Mutating a minibinder against a fungal glutathione peroxidase

The surface that the binder covered on this glutathione peroxidase from leotiomyceta was built mostly from loops. One loop presented a leucine and two methionines, followed by basic residues and a tryptophan. Nearby, a strand ran into a stretch of serine, valine and threonine, and another loop contributed a cysteine, a glycine and a phenylalanine.

Target sequence: MASATSFYDFSPADKKGEPFPLSSLKGKVVLVVNTASKCGFTPQFKGLESLYQSINDAHPGKFAILGFPCNQFASQDPGSNDEIQTFCAVNYGVTFPILAKVDVNGDKTEPLWKWLKSEMPGLMGMKRVKWNFEKFLISADGKVVNRWSSVTKPESLKAAIEKEIEKSKEVDSPPAPETAAEVPTEPQAQ

Starting binder, 64 residues: MTANERLLLMMAEYAAKKNVTLEEFIEAGKELFPDPAIDPKDLEAFLQNMYEDLKAVIKEKRER

Modelled complex:
């Protein structure tokens, strides 16, 4: 009888307004972040991309990041979804999905964000998102397991993310390196 | 809990207990979070929202 909604019941809109079914992320640990393109915290995109690449290099297929642009904090993300996506890719090399712009607070709060705040209140029980680049961590079975404020850098999240990946890791091996013991050069041979 | 989350929690708990002003809260936060990757103007705005919500939470907990 409890509201047994899970992360996988949501399908927020992608940049084109099409549903992005979160059930497609089953088995992955997911970091969900509200973002802005015109904020003093925007350099965190660099740390998020580095985190994304580093963890997926070590644990292929086990980690995803979803960026949700949000204009509610000093109007620091005013552009269209296409302009925001282009900005993130060009200026910060972002390769993880940047989805459609959302409200994270107030009467028009996006349904996933309403659920996130309810499942994981912030410090001292304060549910509202306080600023750009707040982070929620989702376990590989769809539970909200951590939340961090804007002042916590993405680089400091690696241990918590890897702990969740370790909990979820299946015993069946990743593919053996494809004769990779004999890889002749690193990708950046010069 | 990361170090910055611990510091933020300590700040919020102290402010709730000691009735610090918004200006005092912002000054403490600027001192505790000197990270050059954080623009001071945006740090200040974050701290302002924290302070407002902290006051609202304290007010709501005084409900009957």
């Amino acid at each position: 009888m409890a509201s047994a909604t899970s992360f996988y019941d949501f399908s927020p809109a992608d940049k084109k307004g099409e549903p992005f079914p979160l059930s497609s992320l089953k088995g992955k640990v997911v970091l969900v972040v509200n973002t802005a393109s015109k904020c003093g915290f925007t350099p965190q995109f660099k740390g998020l991309e580095s985190l994304y690449q580093s963890i997926n290099d070590a644990h292929p297929g086990k980690f995803a990041i979803l960026g949700f642009p949000c204009n509610q904090f000093a109007s620091q993300d005013p552009g269209s979804n296409d302009e925001i996506q282009t900005f993130c890719a060009v200026n910060y090399g972002v390769t993880f999905p940047i989805l459609a712009k959302v409200d994270v607070n107030g009467d028009k709060t996006e349904p996933l964000w309403k659920w996130l705040k309810s499942e994981m209140p912030g410090l001292m029980g304060m549910k509202r998102v306080k600023w750009n680049f707040e982070k929620f961590l989702i376990s590989a079975d769809g539970k909200v397991v951590n939340r961090w404020s804007s002042v916590t850098k993405p680089e400091s999240l690696k241990a918590a993310i890897e702990k969740e990946i370790e909990k979820s890791k299946e015993v069946d091996s990743p593919p053996a390196p494809e004769t990779a013991a004999e890889v002749p050069t690193e990708p950046q041979a010069q | 809990m990361t170090a910055n989350e611990r510091l933020l929690l300590m700040m919020a708990e102290y402010a709730a207990k000691k009735n610090v002003t918004l200006e005092e809260f912002i000054e403490a936060g600027k001192e505790l979070f000197p990270d050059p990757a954080i623009d001071p103007k945006d740090l200040e705005a974050f701290l302002q929202n924290m302070y407002e919500d902290l006051k609202a939470v304290i007010k709501e907990k005084r409900e009957r």

All structures and binding effects here were model predictions, and experiments might show otherwise. Each round mutated the best design so far, called the template, and was compared with it.

Round 1 tried D39A/F46Y/V57S, which according to the model likely diminished binding greatly. Binder Tyr46 kept the neighbours of the old phenylalanine, target Lys130, Trp131 and Ser149 to Val151, although its added hydroxyl may have been hard to accommodate. Ala39 only grazed target Gly40, and Ser57 lost target Met126. Binder Thr2 and Asn4 also lost their hydrogen bonds, while the first helix gained contact with target Leu123. No single mutation could be blamed, and the template stayed.

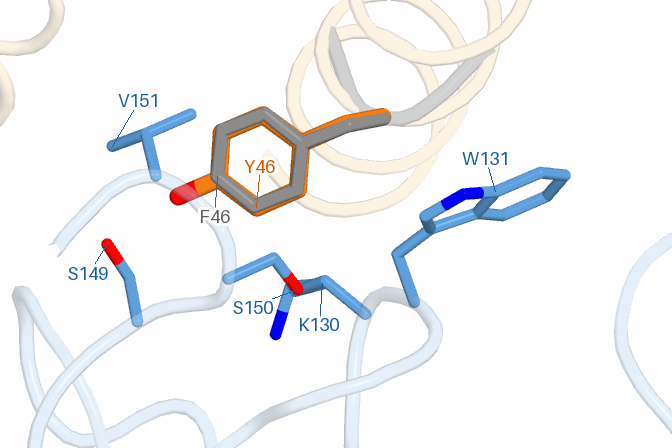
F46Y beside target Lys130, Trp131 and Ser149 to Val151, with the old side chain gray, the new one orange and target residues blue. These views use one predicted model apiece and draw its polar contacts as dashes; the description keeps to bonds found in a majority of the models.

What happened to predicted binding with E5W/F46W/D53L in round 2 was that it fell sharply. The variant could not be placed reliably, so only the old contacts offered clues. Binder Glu5 had hydrogen-bonded to target Ser149 and Thr152, and Asp53 had formed salt bridges with target Arg128 and Lys130. Making both acids hydrophobic while enlarging position 46 plausibly removed polar anchors and crowded the interface. The variant was dropped.

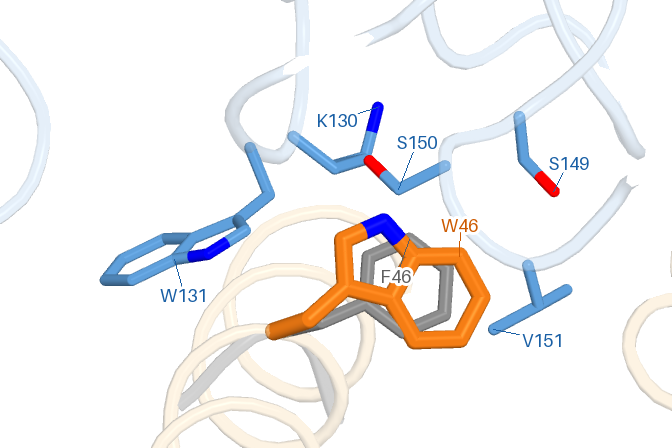
F46W laid onto the earlier design's pose, with target Lys130, Trp131 and Ser149 to Val151.

Against the template, D53E in round 3 was predicted to give a better binder. The glutamate, one methylene longer, kept the salt bridge to target Lys130 and exchanged the one to Arg128 for hydrogen bonds to the backbone of Lys127 and Arg128. Reaching the main chain probably held this loop more firmly than pairing with a flexible side chain had. D53E entered the template.

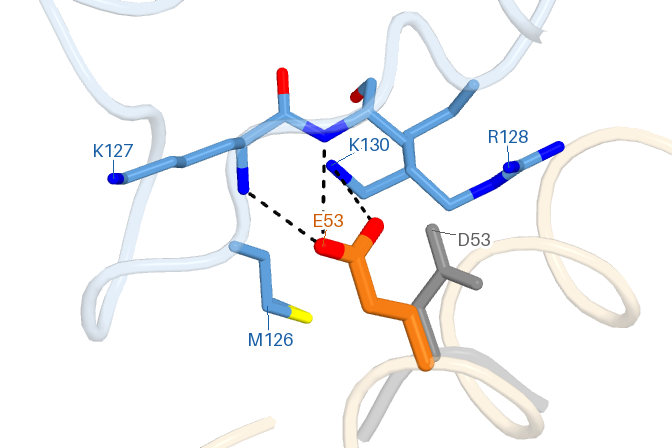
D53E with target Met126, Lys127, Arg128 and Lys130.

From what the model said, E5D/Y14E/F33I in round 4 likely weakened binding. Binder Asp5 kept the hydrogen bonds to target Ser149 and Thr152 but no longer lay against Trp148. Ile33 met target Val151 as the phenylalanine had, and position 14 made no lasting target contact in either form. These small differences did not clearly explain the loss, and none of the mutations was kept.

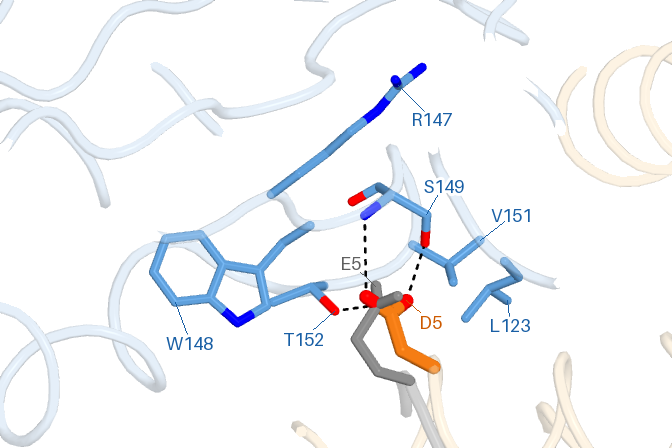
E5D near target Trp148, Ser149 and Thr152.

With A12L/E13R/V57K in round 5, predicted binding went up. In the binder's first helix, Ala12 had reached only target Met124, whereas Leu12 spanned Leu123, Met124 and Met126. Arg13 settled against target Met124, which the glutamate had merely brushed, and Lys57 remained at the fringe. Binder Leu54 lost both target methionines, but fuller coverage of the hydrophobic loop by the first helix may have outweighed that. All three mutations were carried forward, with the credit unresolved among them.

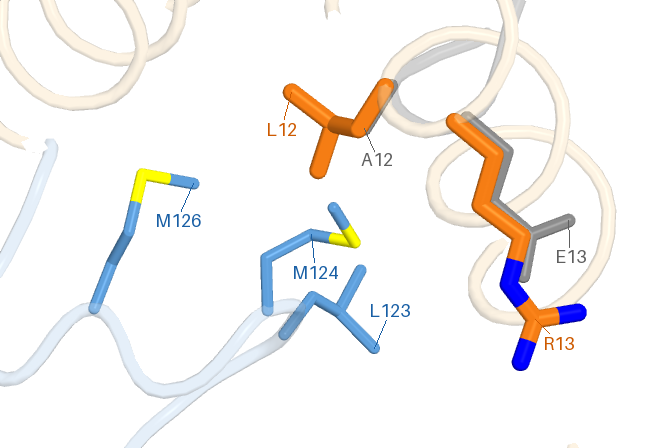
A12L/E13R with target Leu123, Met124 and Met126.

Compared with the template, I38M in round 6 was predicted to leave binding about unchanged. This binder loop residue rested on target Phe41 as either isoleucine or methionine, which suggested that the ring accepted a branched or an unbranched hydrophobic partner. Ile38 was retained.

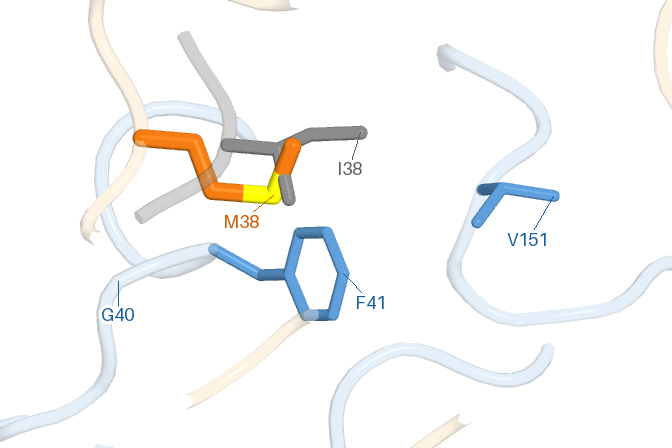
I38M with target Gly40, Phe41 and Val151.

Round 7 introduced E5D/L12A/I38K, and by the model's account this likely reduced binding severely. No dependable bound arrangement emerged. The mutations shortened the acid facing target Ser149 and Thr152, removed the leucine that spanned the methionine loop, and put a charge where isoleucine had met target Phe41. Weakening two hydrophobic patches at once was a plausible cause. The template stood.

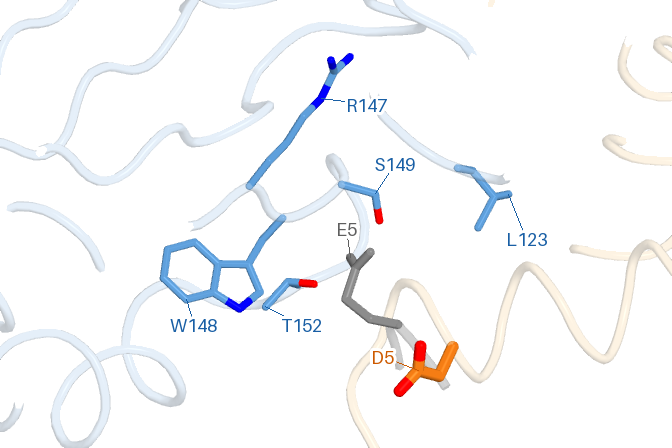
E5D with target Leu123, Arg147, Trp148, Ser149 and Thr152.

What E5D/F46M/M50Y did to predicted binding in round 8 was raise it. In the binder's third helix, Met46 touched only target Trp131 and Val151, a smaller footprint than the phenylalanine's. Tyr50 kept target Lys130 and reached Leu123 in place of Met126. Asp5 preserved the hydrogen bonds to target Ser149 and Thr152 and this time stayed against Trp148, joined there by binder Thr2. A flexible residue at 46 may have complemented a ring one turn away at 50, but this was not tested separately. All three joined the template.

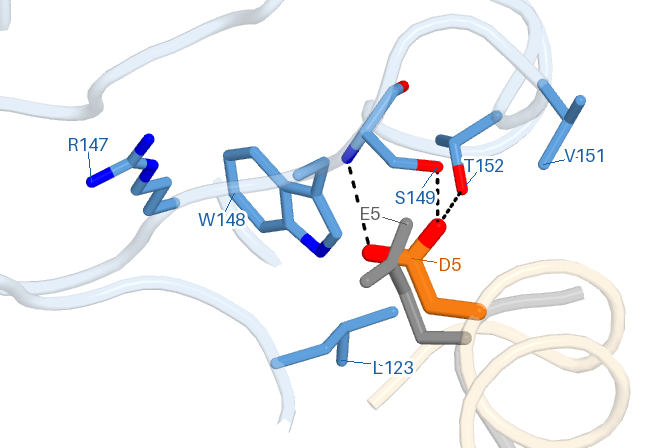
E5D among target Trp148, Ser149, Val151 and Thr152.

Set against the new template, F33I/D42A/A45G in round 9 was predicted to make an about equally good binder. Binder Ala42 gave up hydrogen bonds to the target's Gly40 backbone and Gln76 but stayed against Phe41 and Trp131. Gly45 scarcely reached target Trp131, and Ile33 kept target Val151. The lost hydrogen bonds apparently added little net benefit, perhaps because an aspartate must shed water to make them. The mutations were not adopted.

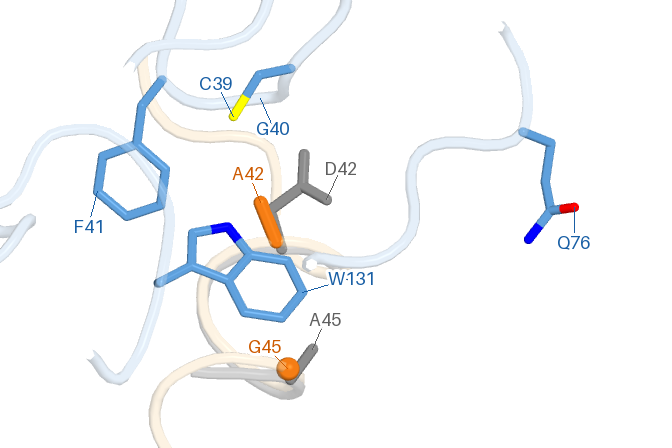
D42A/A45G with target Gly40, Phe41, Gln76 and Trp131.

The model indicated that N4I/Y50Q/L54W, in round 10, likely cost a great deal of binding. Binder Ile4 could not replace the asparagine's hydrogen bond to the backbone of target Val151. Gln50 kept target Lys130 but lost Leu123, and binder Met46 slipped off target Val151. The bulkier Trp54 found only target Met126, as the leucine had. Losing a polar anchor together with the tyrosine's hydrophobic contact could have accounted for the drop, and the variant was discarded.

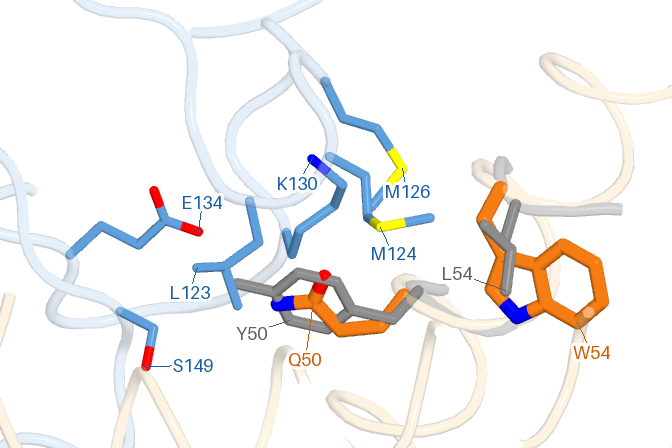
Y50Q/L54W with target Leu123, Met124, Met126 and Lys130.

With D39S/D42P/K57Q in round 11, predicted binding roughly stayed put. Binder Ser39 had no lasting contact, and Pro42 retained only target Trp131, letting go of Gly40, Phe41 and Gln76. Gln57 gained a hydrogen bond to the backbone of target Met124 and contact with Met126, while binder Arg13 left Met124. Gains and losses may have cancelled, or all may have been minor. The template was unchanged.

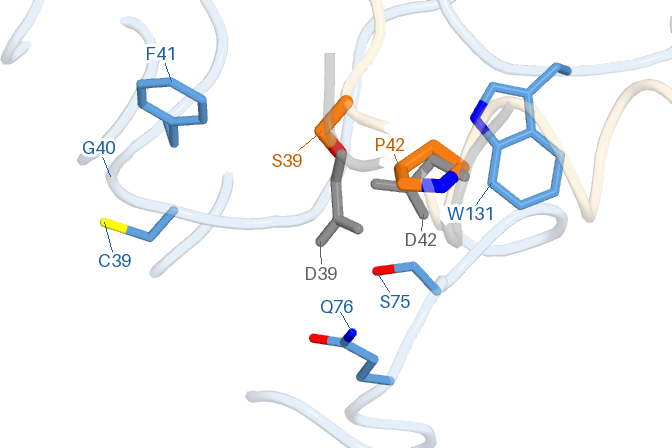
D39S/D42P with target Gly40, Phe41, Gln76 and Trp131.

Relative to the template, R13K/D39P/A45G in round 12 was predicted to leave the binder much as it was. Binder Lys13 lay on target Met124 like the arginine, consistent with both offering a long aliphatic stem. Pro39 drew closer to target Gly40 and Phe41, while Gly45 again nearly lost target Trp131, to which binder Asp42 gained a hydrogen bond. Nothing was carried forward.

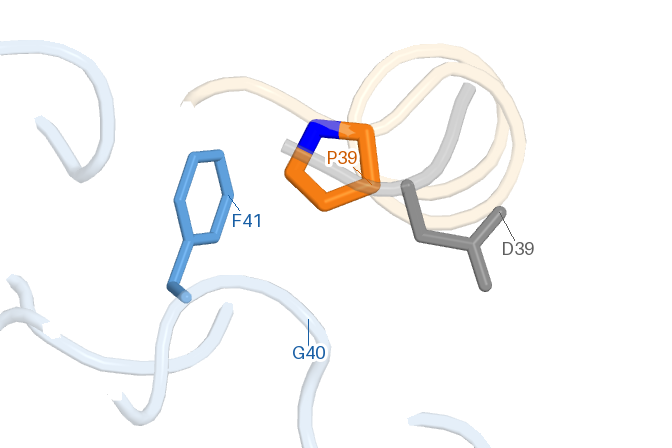
D39P with target Gly40 and Phe41.

From what the model said, L9N in round 13 likely had little effect on binding. Binder Asn9 kept target Leu123 but lost Met124, and binder Leu12 took over from Leu54 at target Met126. Neighbouring side chains seemed to cover the loop well enough to allow a smaller, polar residue here. Leu9 stayed.

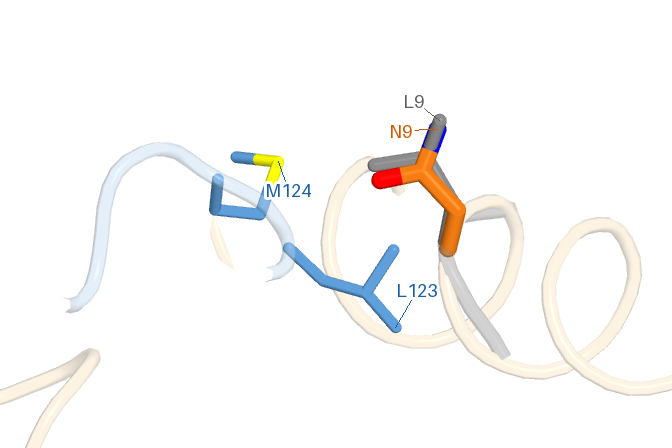
L9N with target Leu123 and Met124.

What happened with N4F/L9Y/L12F in round 14 was that predicted binding dropped steeply. All three rings found partners, binder Phe4 at target Ser149 and Val151, and Tyr9 and Phe12 on the methionine loop. However, position 4 lost its hydrogen bond to target Val151, Thr2 its bond to target Thr152, and Asp5 its bond to the target's Ser149 backbone. The added bulk may have pushed the first helix off its polar anchors. The set was rejected.

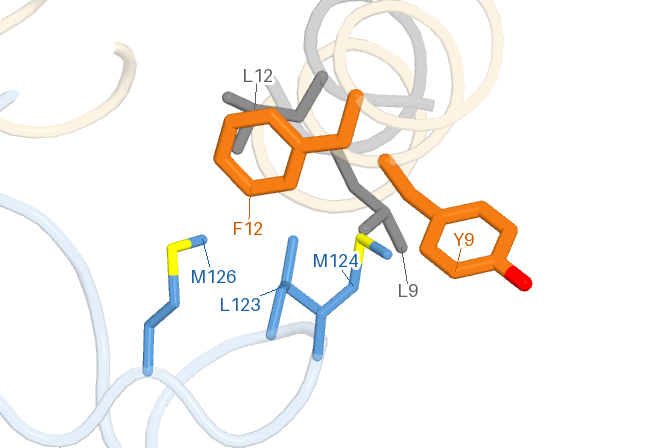
L9Y/L12F with target Leu123, Met124 and Met126.

Against the template, I38L/D42N/L54R in round 15 was predicted to give a much poorer binder. Binder Leu38 kept target Phe41 and added Val151, and Asn42 traded the hydrogen bond to target Gly40 for one to Trp131. Arg54 met target Met124 instead of Met126, and binder Leu9 lost target Leu123. Since positions 38 and 42 had tolerated some changes, a positive charge beside a hydrophobic, already basic loop was a reasonable but unproven suspect. The template was kept.

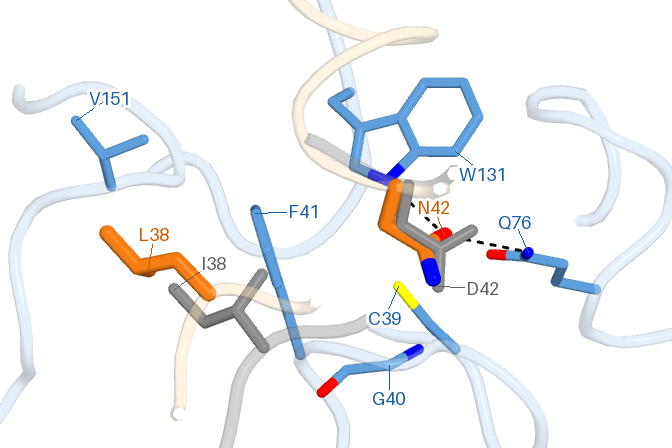
I38L/D42N with target Gly40, Phe41, Gln76, Trp131 and Val151.

The best design was the one from round 8, carrying E5D/A12L/E13R/F46M/M50Y/D53E/V57K. It was predicted to bind far better than the start, with a confidently modelled interface.

Final sequence: MTANDRLLLMMLRYAAKKNVTLEEFIEAGKELFPDPAIDPKDLEAMLQNYYEELKAKIKEKRER

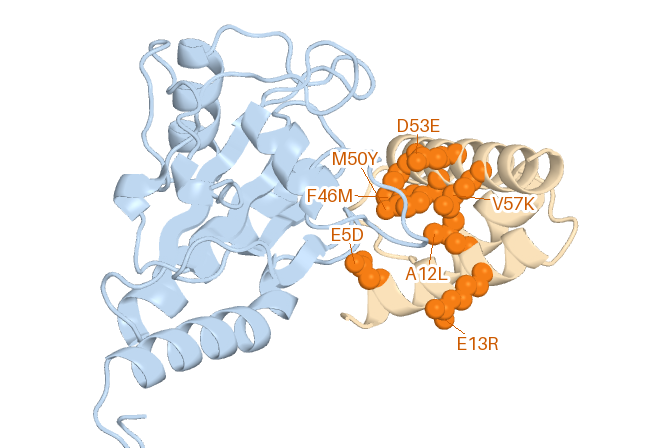
The final complex, with the target pale blue, the binder pale orange and side chains that differ from the start as orange spheres.

Overall, the predictions favored a binder whose first helix began with compact polar residues, with Thr2, Asn4 and an acid at 5 hydrogen-bonding to target Ser149, Val151 and Thr152. They favored aliphatic cover for target Leu123, Met124 and Met126, supplied by binder Leu8, Leu12, Leu54 and a long side chain at 13. In the third helix, glutamate at 53, able to reach both target Lys130 and the nearby loop, was the only gain traced to one mutation, while Met46 against target Trp131 and Tyr50 against target Leu123 were favored as a set with Asp5. Binder positions 9, 39, 42 and 45 were more forgiving, and 38 accepted isoleucine or methionine beside target Phe41. The changes to avoid, each seen only in combination, were hydrophobic replacements at 4, 5 or 53, several aromatics along the first helix, larger rings at 46, glutamine at 50, lysine at 38, and arginine or tryptophan at 54.